# Fitting an antibody to a helix and strand of a DUF2849 protein

Picture a phenylalanine on a helix, with acidic residues close by and antibody loops gathered around its ring. This is our site on a DUF2849 domain-containing protein from Alphaproteobacteria, and our binder is an antibody Fv.

Here is the target: MNDVTEDCSEYVVTANEVLSGDTVFRAADDEWVRGIDAAAVLKCEDTGFVALGEAQKDEHANIVMGAYLVEVSREGGAIRPVHIRERIRALGPTVRADLARAAQGFSTSEVVDQ

Here is the starting design: VH: QVQLQESGPGLVAPSQSLSITCTVSGFSLTSHAVNWVRQPPGKGLEWLGMILSSGRTFYNSALKSRLSISKDNSKSQVFLKMNSLHTDDTARYYCARTYKFSMGYWGQGTTLTVSS VL: DIVLTQSPASLSASVGETVTITCRASGNIGHNLAWYQQKQGKSPQLLVYSADILRDGVPSRFSGSGSGTQYSLKINSLQPEDFGSYYCQHHYGFSYTFGGGTKLEIK

Modelled complex:
Amino acid sequence: MNDVTEDCSEYVVTANEVLSGDTVFRAADDEWVRGIDAAAVLKCEDTGFVALGEAQKDEHANIVMGAYLVEVSREGGAIRPVHIRERIRALGPTVRADLARAAQGFSTSEVVDQ
Amino acid sequence: QVQLQESGPGLVAPSQSLSITCTVSGFSLTSHAVNWVRQPPGKGLEWLGMILSSGRTFYNSALKSRLSISKDNSKSQVFLKMNSLHTDDTARYYCARTYKFSMGYWGQGTTLTVSS
Amino acid sequence: DIVLTQSPASLSASVGETVTITCRASGNIGHNLAWYQQKQGKSPQLLVYSADILRDGVPSRFSGSGSGTQYSLKINSLQPEDFGSYYCQHHYGFSYTFGGGTKLEIK
């Protein structure tokens, strides 16, 4: 019986693919994906720290570079970075955010076509 | 409100062991990691190690053979043990809670002097 | 192990000036970098996390930038209370390392 729930932030691991320079995210199967909505969401600090350290092993294998944690929230079921700079990095600055805005009640977010 | 307070012996002899206690309040050790950092007089900060909420530990590789970090969640205490003290271990010792994977909340520190 | 090299080691500047402190990492650490301020006789305080995110409550004259191996902390329009030491710190590879520090003296 644990009736007291500790609030904790949610995270994803992001990096840049070495060969393309593209923004990528770590999925649940330890693969790298280009869409943030396919990323594994890591709950709380311990899970985030451990997942980041495992992802950094792929930096040693020269698959990705600059792996780090990005705080995210759920917006209508979609995974969205909390900080605007990271939101732009994940989704891009361009248009066609109308569906996401209508579903989420937020101002513009944009899907990057890769 | 998040608070951390270090307490230790103040003065110890070379070759002895150190034990410092970090008593925390305003958060649970089951939800946040705690780091240990030291600062010799007039010098910079040196990370010693951390204990995650799960109890998993990580250490500064240069000091790992002499360090042990443990905790008692029910007493809200984190413990730093350091063996084989040298005069170079004279420093102010801090505990700090993580915030966004950085050290966001710090104790006031406690001074250890390794006697000469 | 990643080594952080801060420069300059010390810096003097006047109130109202803009200063930049740099931190170079020996390997790519991405955005896994923080900046701390430590005033004389006080505990360090977190200013910037994730390389460029300002902690709530920190004055907007502080800003962090950089990624990869090169990072900067910029302080616009220096105030008398900005006197003290500044440290960068990474969290890469299951470890933390601090830079050597920069002492900022206000003229």

Every structure is a computed model, and computation, not measurement, decides whether an edit strengthens binding, weakens it or leaves it alone.

I mark the binder's heavy and light chains H: and L:, numbering sequentially along each. Residues without a prefix belong to the target, like that phenylalanine, Phe49. Each trial modifies the best design so far, which I call the reference, and is compared with it.

## 1. Light-chain position 31

We begin in CDR-L1 with L:His31→Arg. The histidine rests against Tyr68, on a target strand. Compared with the reference, this edit produces tighter predicted binding, and we carry it forward.

The arginine keeps Tyr68, extends alongside Arg85 and forms a salt bridge with Glu86. Its reach and that bridge probably outweigh the cost of bringing two positive charges together.

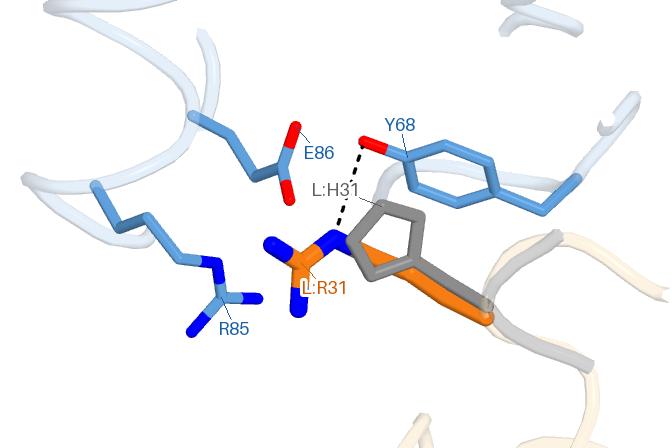
L:His31→Arg beside Tyr68, Arg85 and Glu86, with the old side chain gray, the new one orange and target residues blue. Throughout, dashed lines are the polar contacts of just the one model drawn; a bond that most other predictions lack is treated as absent in the text.

## 2. Light-chain position 30

Next door, we try L:Gly30→Glu, where the glycine only grazes Gly66. For this binder, the edit is predicted to be roughly binding-neutral, so the reference stays.

The glutamate lies against Gly66 and Tyr68, and H:Lys100 gains a hydrogen bond to Ser9. But L:Arg31 loses its bridge to Glu86, so gains and losses may cancel.

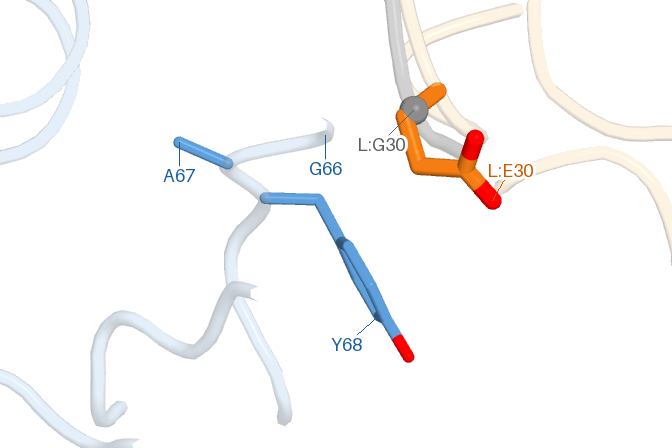
L:Gly30→Glu with Gly66, Ala67 and Tyr68.

## 3. Light-chain positions 32 and 92

Now take L:Asn32→Gln together with L:Tyr92→Ile. The asparagine hydrogen-bonds to the Ala67 backbone and touches Tyr68, while the tyrosine, in CDR-L3, lies against Gln56 and Glu59. Predicted binding under this pair is greatly impaired, and we keep neither.

The glutamine retains Tyr68 without the hydrogen bond, and the isoleucine hardly reaches Gln56. The pose shifts, pulling H:Phe58 away from Phe49 while adding heavy-chain contacts with Asp46 and Glu71. Either edit, or both, could be responsible.

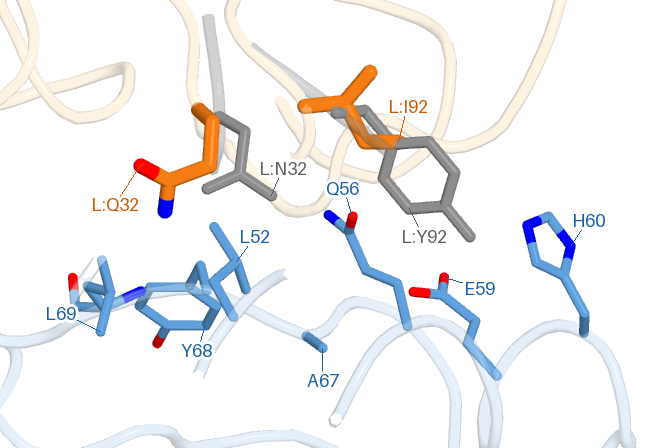
L:Asn32→Gln and L:Tyr92→Ile among Leu52, Gln56, Glu59, His60, Ala67, Tyr68 and Leu69.

## 4. Heavy-chain positions 53 and 99

Here we combine H:Ser53→Ala and H:Tyr99→Asp. The CDR-H2 serine hydrogen-bonds to Asp46 through both backbone and side chain, and the CDR-H3 tyrosine brushes Glu45. The pair produces much tighter predicted binding than the reference, and both edits go forward.

The alanine keeps only the backbone bond. The aspartate puts negative charge near Glu45, and H:Thr98 loses its hydrogen bond to that residue. These contacts do not explain the gain, and we cannot credit either edit separately.

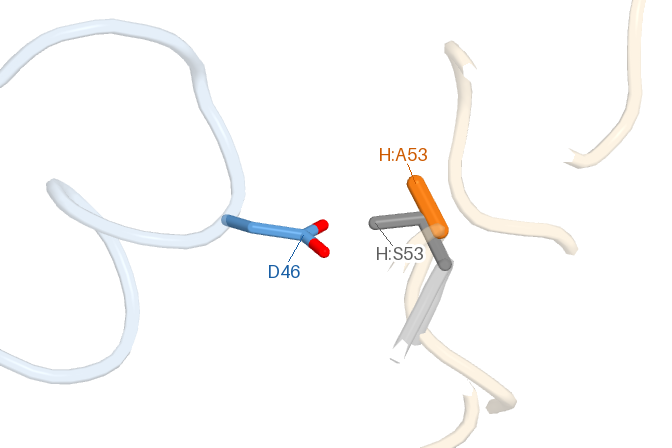
H:Ser53→Ala beside Asp46.

## 5. Heavy-chain position 50

With H:Met50→Phe, we change a CDR-H2 residue that presses directly against Phe49. In the model, this edit severely hinders binding, and the methionine stays.

The new ring still touches Phe49, so the contacts alone offer no explanation. My inference is that a flexible methionine can mould itself to this crowded spot where a rigid ring cannot.

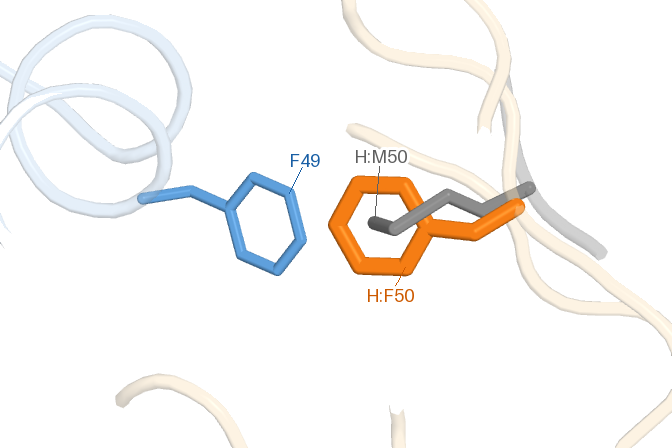
H:Met50→Phe beside Phe49.

## 6. Heavy-chain position 52

Further along that loop comes H:Leu52→Pro. The leucine sits against Asp46. Computed binding under this edit is strongly impaired, so we retain the leucine.

Proline also touches Asp46, but it is shorter and constrains the backbone. It may fill the space poorly, or strain the loop just where the following residues offer their backbone to Asp46.

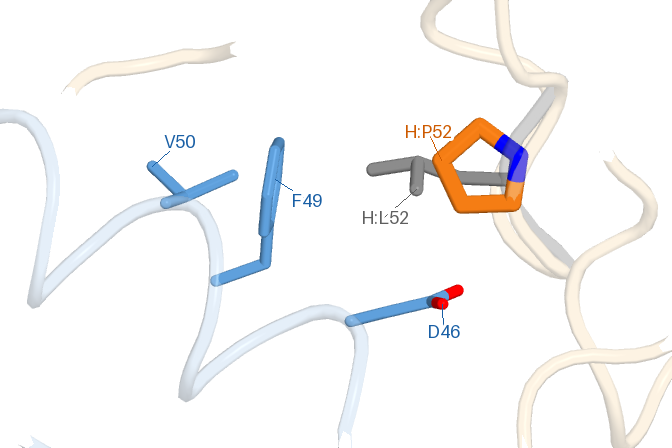
H:Leu52→Pro with Asp46, Phe49 and Val50.

## 7. Light-chain position 32

Consider L:Asn32→Ala, which replaces the side chain that bonds to the Ala67 backbone and leans on Tyr68. Against the reference, it produces far looser predicted binding, and we set it aside.

Alanine cannot make that hydrogen bond and scarcely meets Tyr68. Because this edit comes alone, it shows that the asparagine matters in the model, probably for both its polar tip and its fit.

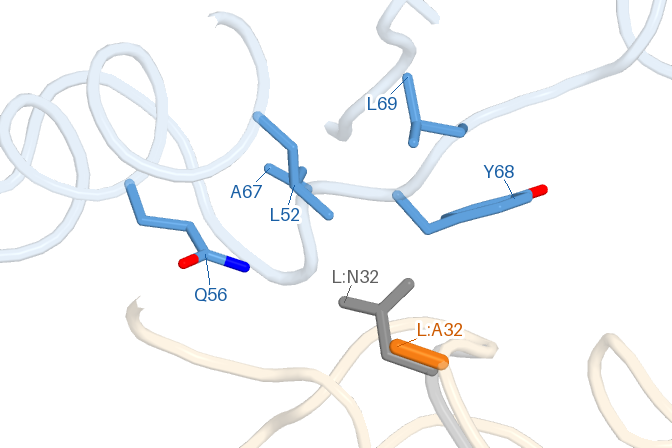
L:Asn32→Ala with Leu52, Gln56, Ala67, Tyr68 and Leu69.

## 8. Light-chain position 30

The edit is L:Gly30→Tyr, at a glycine in faint contact with Gly66 and Tyr68. For this binder, it is predicted to hinder binding greatly, and the reference stands.

The model cannot place this variant on the target with confidence, so we have no trustworthy new contacts. Since glutamate is tolerated here, the bulky ring may be the difficulty, but that remains a guess.

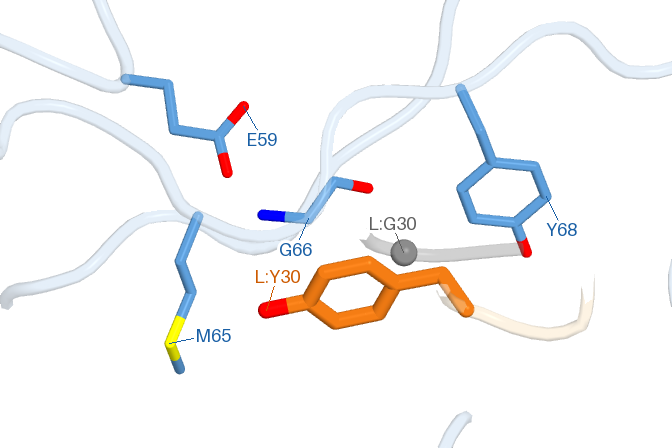
L:Gly30→Tyr with Glu59, Met65, Gly66 and Tyr68.

## 9. Light-chain position 94

In CDR-L3 we try L:Phe94→Trp. The phenylalanine lies along the target helix, over Phe49, Val50, Gly53 and Glu54. Predicted binding under this edit is improved, giving us a new reference.

Tryptophan keeps those neighbours, reaches Lys57 and hydrogen-bonds to the backbone of Phe49 and Val50. Gly53 has no side chain, which plausibly leaves room for a broad ring to settle against the helix. Elsewhere, H:Asp99 is no longer close to the like charge of Glu45.

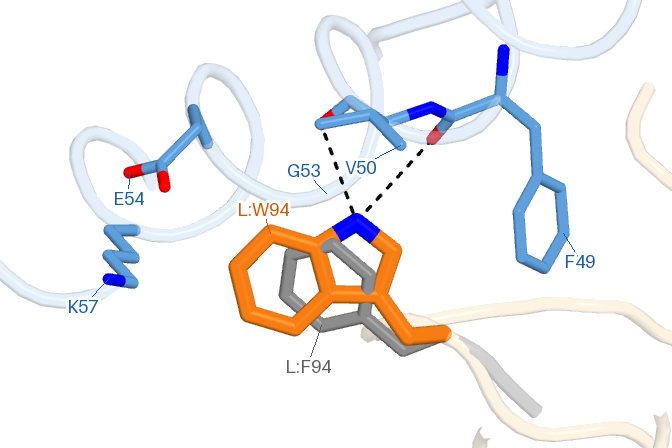
L:Phe94→Trp with Phe49, Val50, Gly53, Glu54 and Lys57.

## 10. Light-chain position 32

Now we make L:Asn32→Glu, again at the partner of Ala67 and Tyr68. Compared with the reference, it produces looser predicted binding, and the asparagine remains.

The glutamate touches Leu52 and Tyr68 and bonds to the backbone of Leu69 instead of Ala67. Meanwhile, L:Tyr92 switches its hydrogen bond from Glu59 to His60, and L:Ile53 meets His83. Every replacement here loses the Ala67 bond, suggesting that asparagine's particular length and geometry suit this spot.

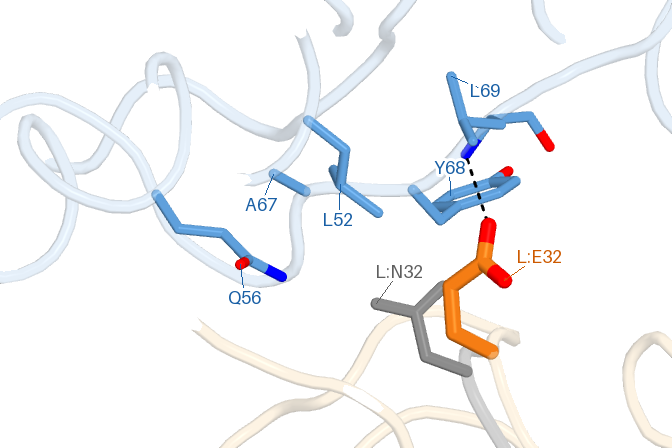
L:Asn32→Glu with Leu52, Gln56, Ala67, Tyr68 and Leu69.

## 11. Light-chain position 92

Take L:Tyr92→Gln. The tyrosine spans Gln56 and Glu59 and hydrogen-bonds to the latter. This edit is predicted to hinder binding, so we leave it behind.

Glutamine keeps Gln56 but loses Glu59. Other contacts give way too: L:Gly93 with Gln56, H:Phe58 with Phe49, and H:Lys100 with Glu45. New heavy-chain hydrogen bonds to Glu45 and Asp46 apparently do not compensate. Polarity alone seems insufficient without the tyrosine's reach.

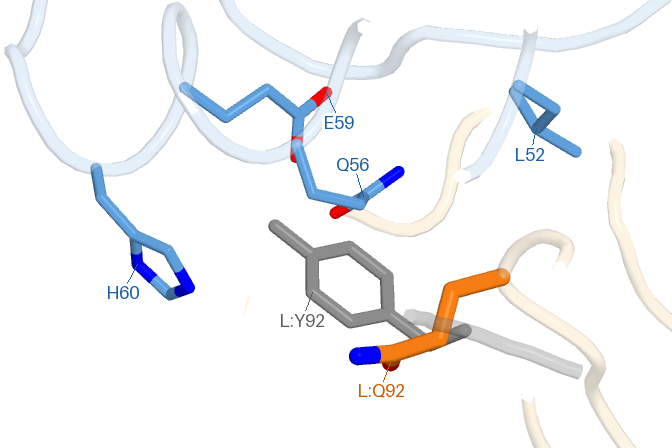
L:Tyr92→Gln with Leu52, Gln56, Glu59 and His60.

## 12. Heavy-chain position 56

We turn to H:Arg56→Val in CDR-H2, where the arginine just skims Val50. Predicted binding under this edit is essentially preserved, and the reference is unchanged.

The valine makes no lasting contact with the target. Losing both length and charge has little effect, which suggests that this position is peripheral.

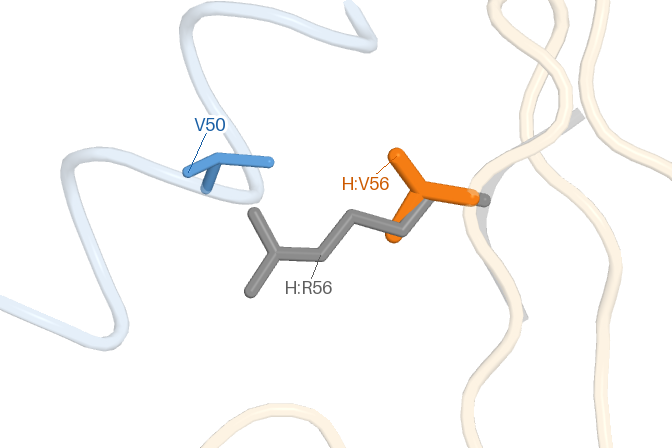
H:Arg56→Val near Val50.

## 13. Heavy-chain position 53 and light-chain position 28

This trial pairs H:Ala53→Leu with L:Asn28→Lys. The alanine bonds to Asp46 through its backbone, and the CDR-L1 asparagine lightly touches Glu59, Met65 and Gly66. Together they produce looser predicted binding than the reference, and neither is kept.

The leucine preserves the backbone bond and adds side-chain contact with Asp46, while the lysine settles against Met65. L:Ile53 gains His83, but L:Tyr92 loses its hydrogen bond to Glu59. That loss may contribute, though we cannot assign it to either edit.

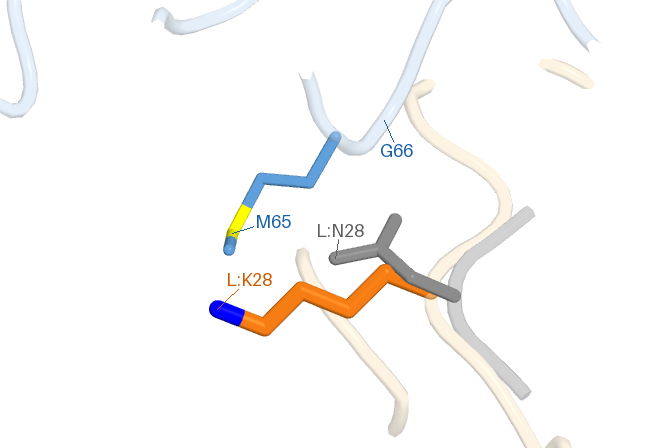
L:Asn28→Lys with Met65 and Gly66.

## 14. Light-chain position 92

With L:Tyr92→Leu, we exchange the ring that covers Gln56 and bonds to Glu59 for an aliphatic side chain. For this binder, the edit hinders modelled binding, and the tyrosine stays.

Leucine touches Gln56 but misses Glu59, while L:Ile53 picks up His83. Isoleucine and glutamine miss Glu59 as well, so tyrosine's advantage probably lies in a ring that carries a hydroxyl out to that carboxylate.

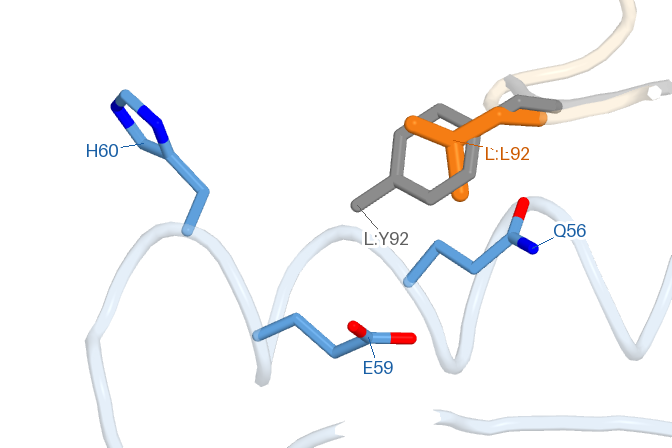
L:Tyr92→Leu with Gln56, Glu59 and His60.

## 15. Heavy-chain position 52

Next is H:Leu52→Arg. In the current reference, the leucine nestles against both Asp46 and Phe49. Predicted binding under this edit is heavily impaired, so we do not adopt it.

The arginine keeps both neighbours, forms a salt bridge with Asp46 and bonds to the Glu45 backbone. H:Ser54 also gains a hydrogen bond to Asp46. None of this explains the loss. Perhaps burying a long, charged group costs more than its bonds repay. Taken with proline, it suggests a need for leucine's particular nonpolar shape.

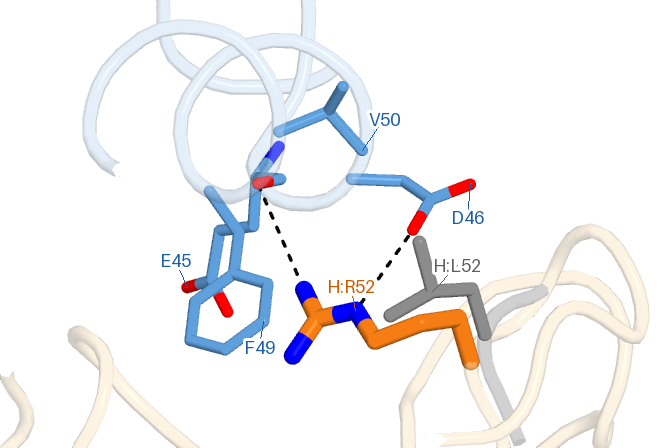
H:Leu52→Arg with Glu45, Asp46, Phe49 and Val50.

## 16. Heavy-chain position 99 and light-chain position 94

Here H:Asp99→His accompanies L:Trp94→His. The aspartate has only marginal contact with Glu45. The tryptophan covers the helix from Phe49 to Lys57 and bonds to its backbone. The pair produces much looser predicted binding than the reference, and both are dropped.

H:His99 stays marginal, and H:Thr98 regains its bond to Glu45. L:His94 keeps the backbone hydrogen bonds but no longer reaches Lys57. A smaller ring may cover too little helix, although the edit at H:99 could equally be responsible.

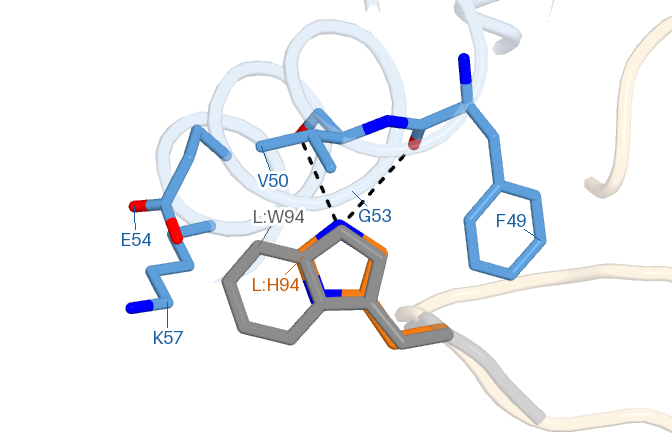
L:Trp94→His with Phe49, Val50, Gly53, Glu54 and Lys57.

## 17. Heavy-chain positions 33 and 58

We combine H:Ala33→Phe with H:Phe58→Ile. The CDR-H1 alanine lies at the fringe of Asp46, and the CDR-H2 phenylalanine rests against Phe49. These edits are predicted to hinder binding severely, and the reference holds.

The new phenylalanine meets Glu45, Asp46 and Phe49, and H:Thr98 bonds to Glu45, but the isoleucine nearly loses Phe49. Crowding at H:33, lost aromatic contact at H:58, or both could account for the result.

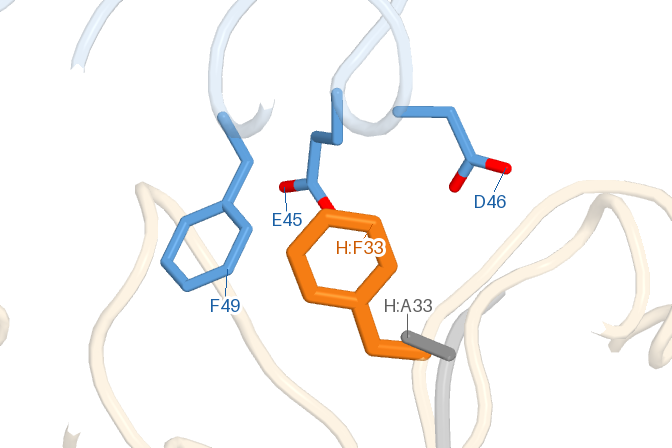
H:Ala33→Phe with Glu45, Asp46 and Phe49.

## What this target wants from a binder

The best design overall comes from trial 9 and carries L:His31→Arg, H:Ser53→Ala, H:Tyr99→Asp and L:Phe94→Trp. It is predicted to bind far better than the start, with a confidently modelled interface.

Here is its sequence: VH: QVQLQESGPGLVAPSQSLSITCTVSGFSLTSHAVNWVRQPPGKGLEWLGMILASGRTFYNSALKSRLSISKDNSKSQVFLKMNSLHTDDTARYYCARTDKFSMGYWGQGTTLTVSS VL: DIVLTQSPASLSASVGETVTITCRASGNIGRNLAWYQQKQGKSPQLLVYSADILRDGVPSRFSGSGSGTQYSLKINSLQPEDFGSYYCQHHYGWSYTFGGGTKLEIK

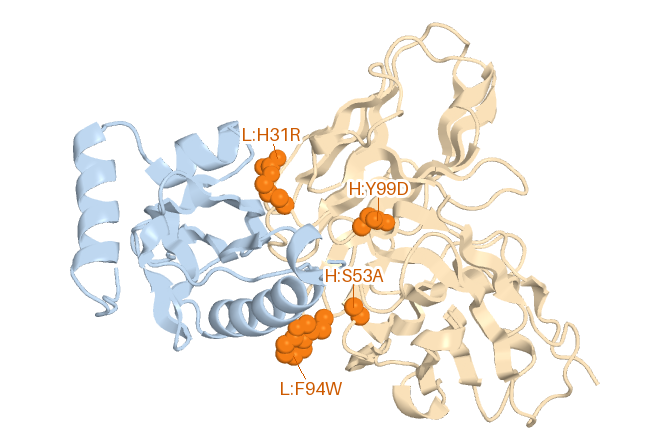
The whole final complex, with the target pale blue, the binder pale orange and side chains that differ from the start as orange spheres.

The predictions favor a snug, largely nonpolar enclosure around Phe49, with flexible methionine at H:50 and leucine at H:52. H:Phe58, H:Phe101, L:His91 and L:Tyr96 complete it, though none is tested alone. Along the same helix, they favor a broad tryptophan at L:94 and a tyrosine at L:92 that reaches Glu59.

Around Tyr68, they favor asparagine at L:32, bonded to the Ala67 backbone, and arginine at L:31, although its bridge to Glu86 does not persist in the final model. Asp46 is held by the backbone of H:53 and H:54, and H:Ala53 and H:Asp99 are supported only as a pair. The salt bridges from H:Lys100 to Glu71 and L:Asp52 to Arg85 remain untested.

The predictions argue against phenylalanine at H:50, proline or arginine at H:52, tyrosine at L:30, and the replacements tried at L:32 and L:92. They tolerate glutamate at L:30 and valine at H:56. Above all, they favor side chains whose shape fits the site, since extra contacts, even a salt bridge, can accompany weaker predicted binding.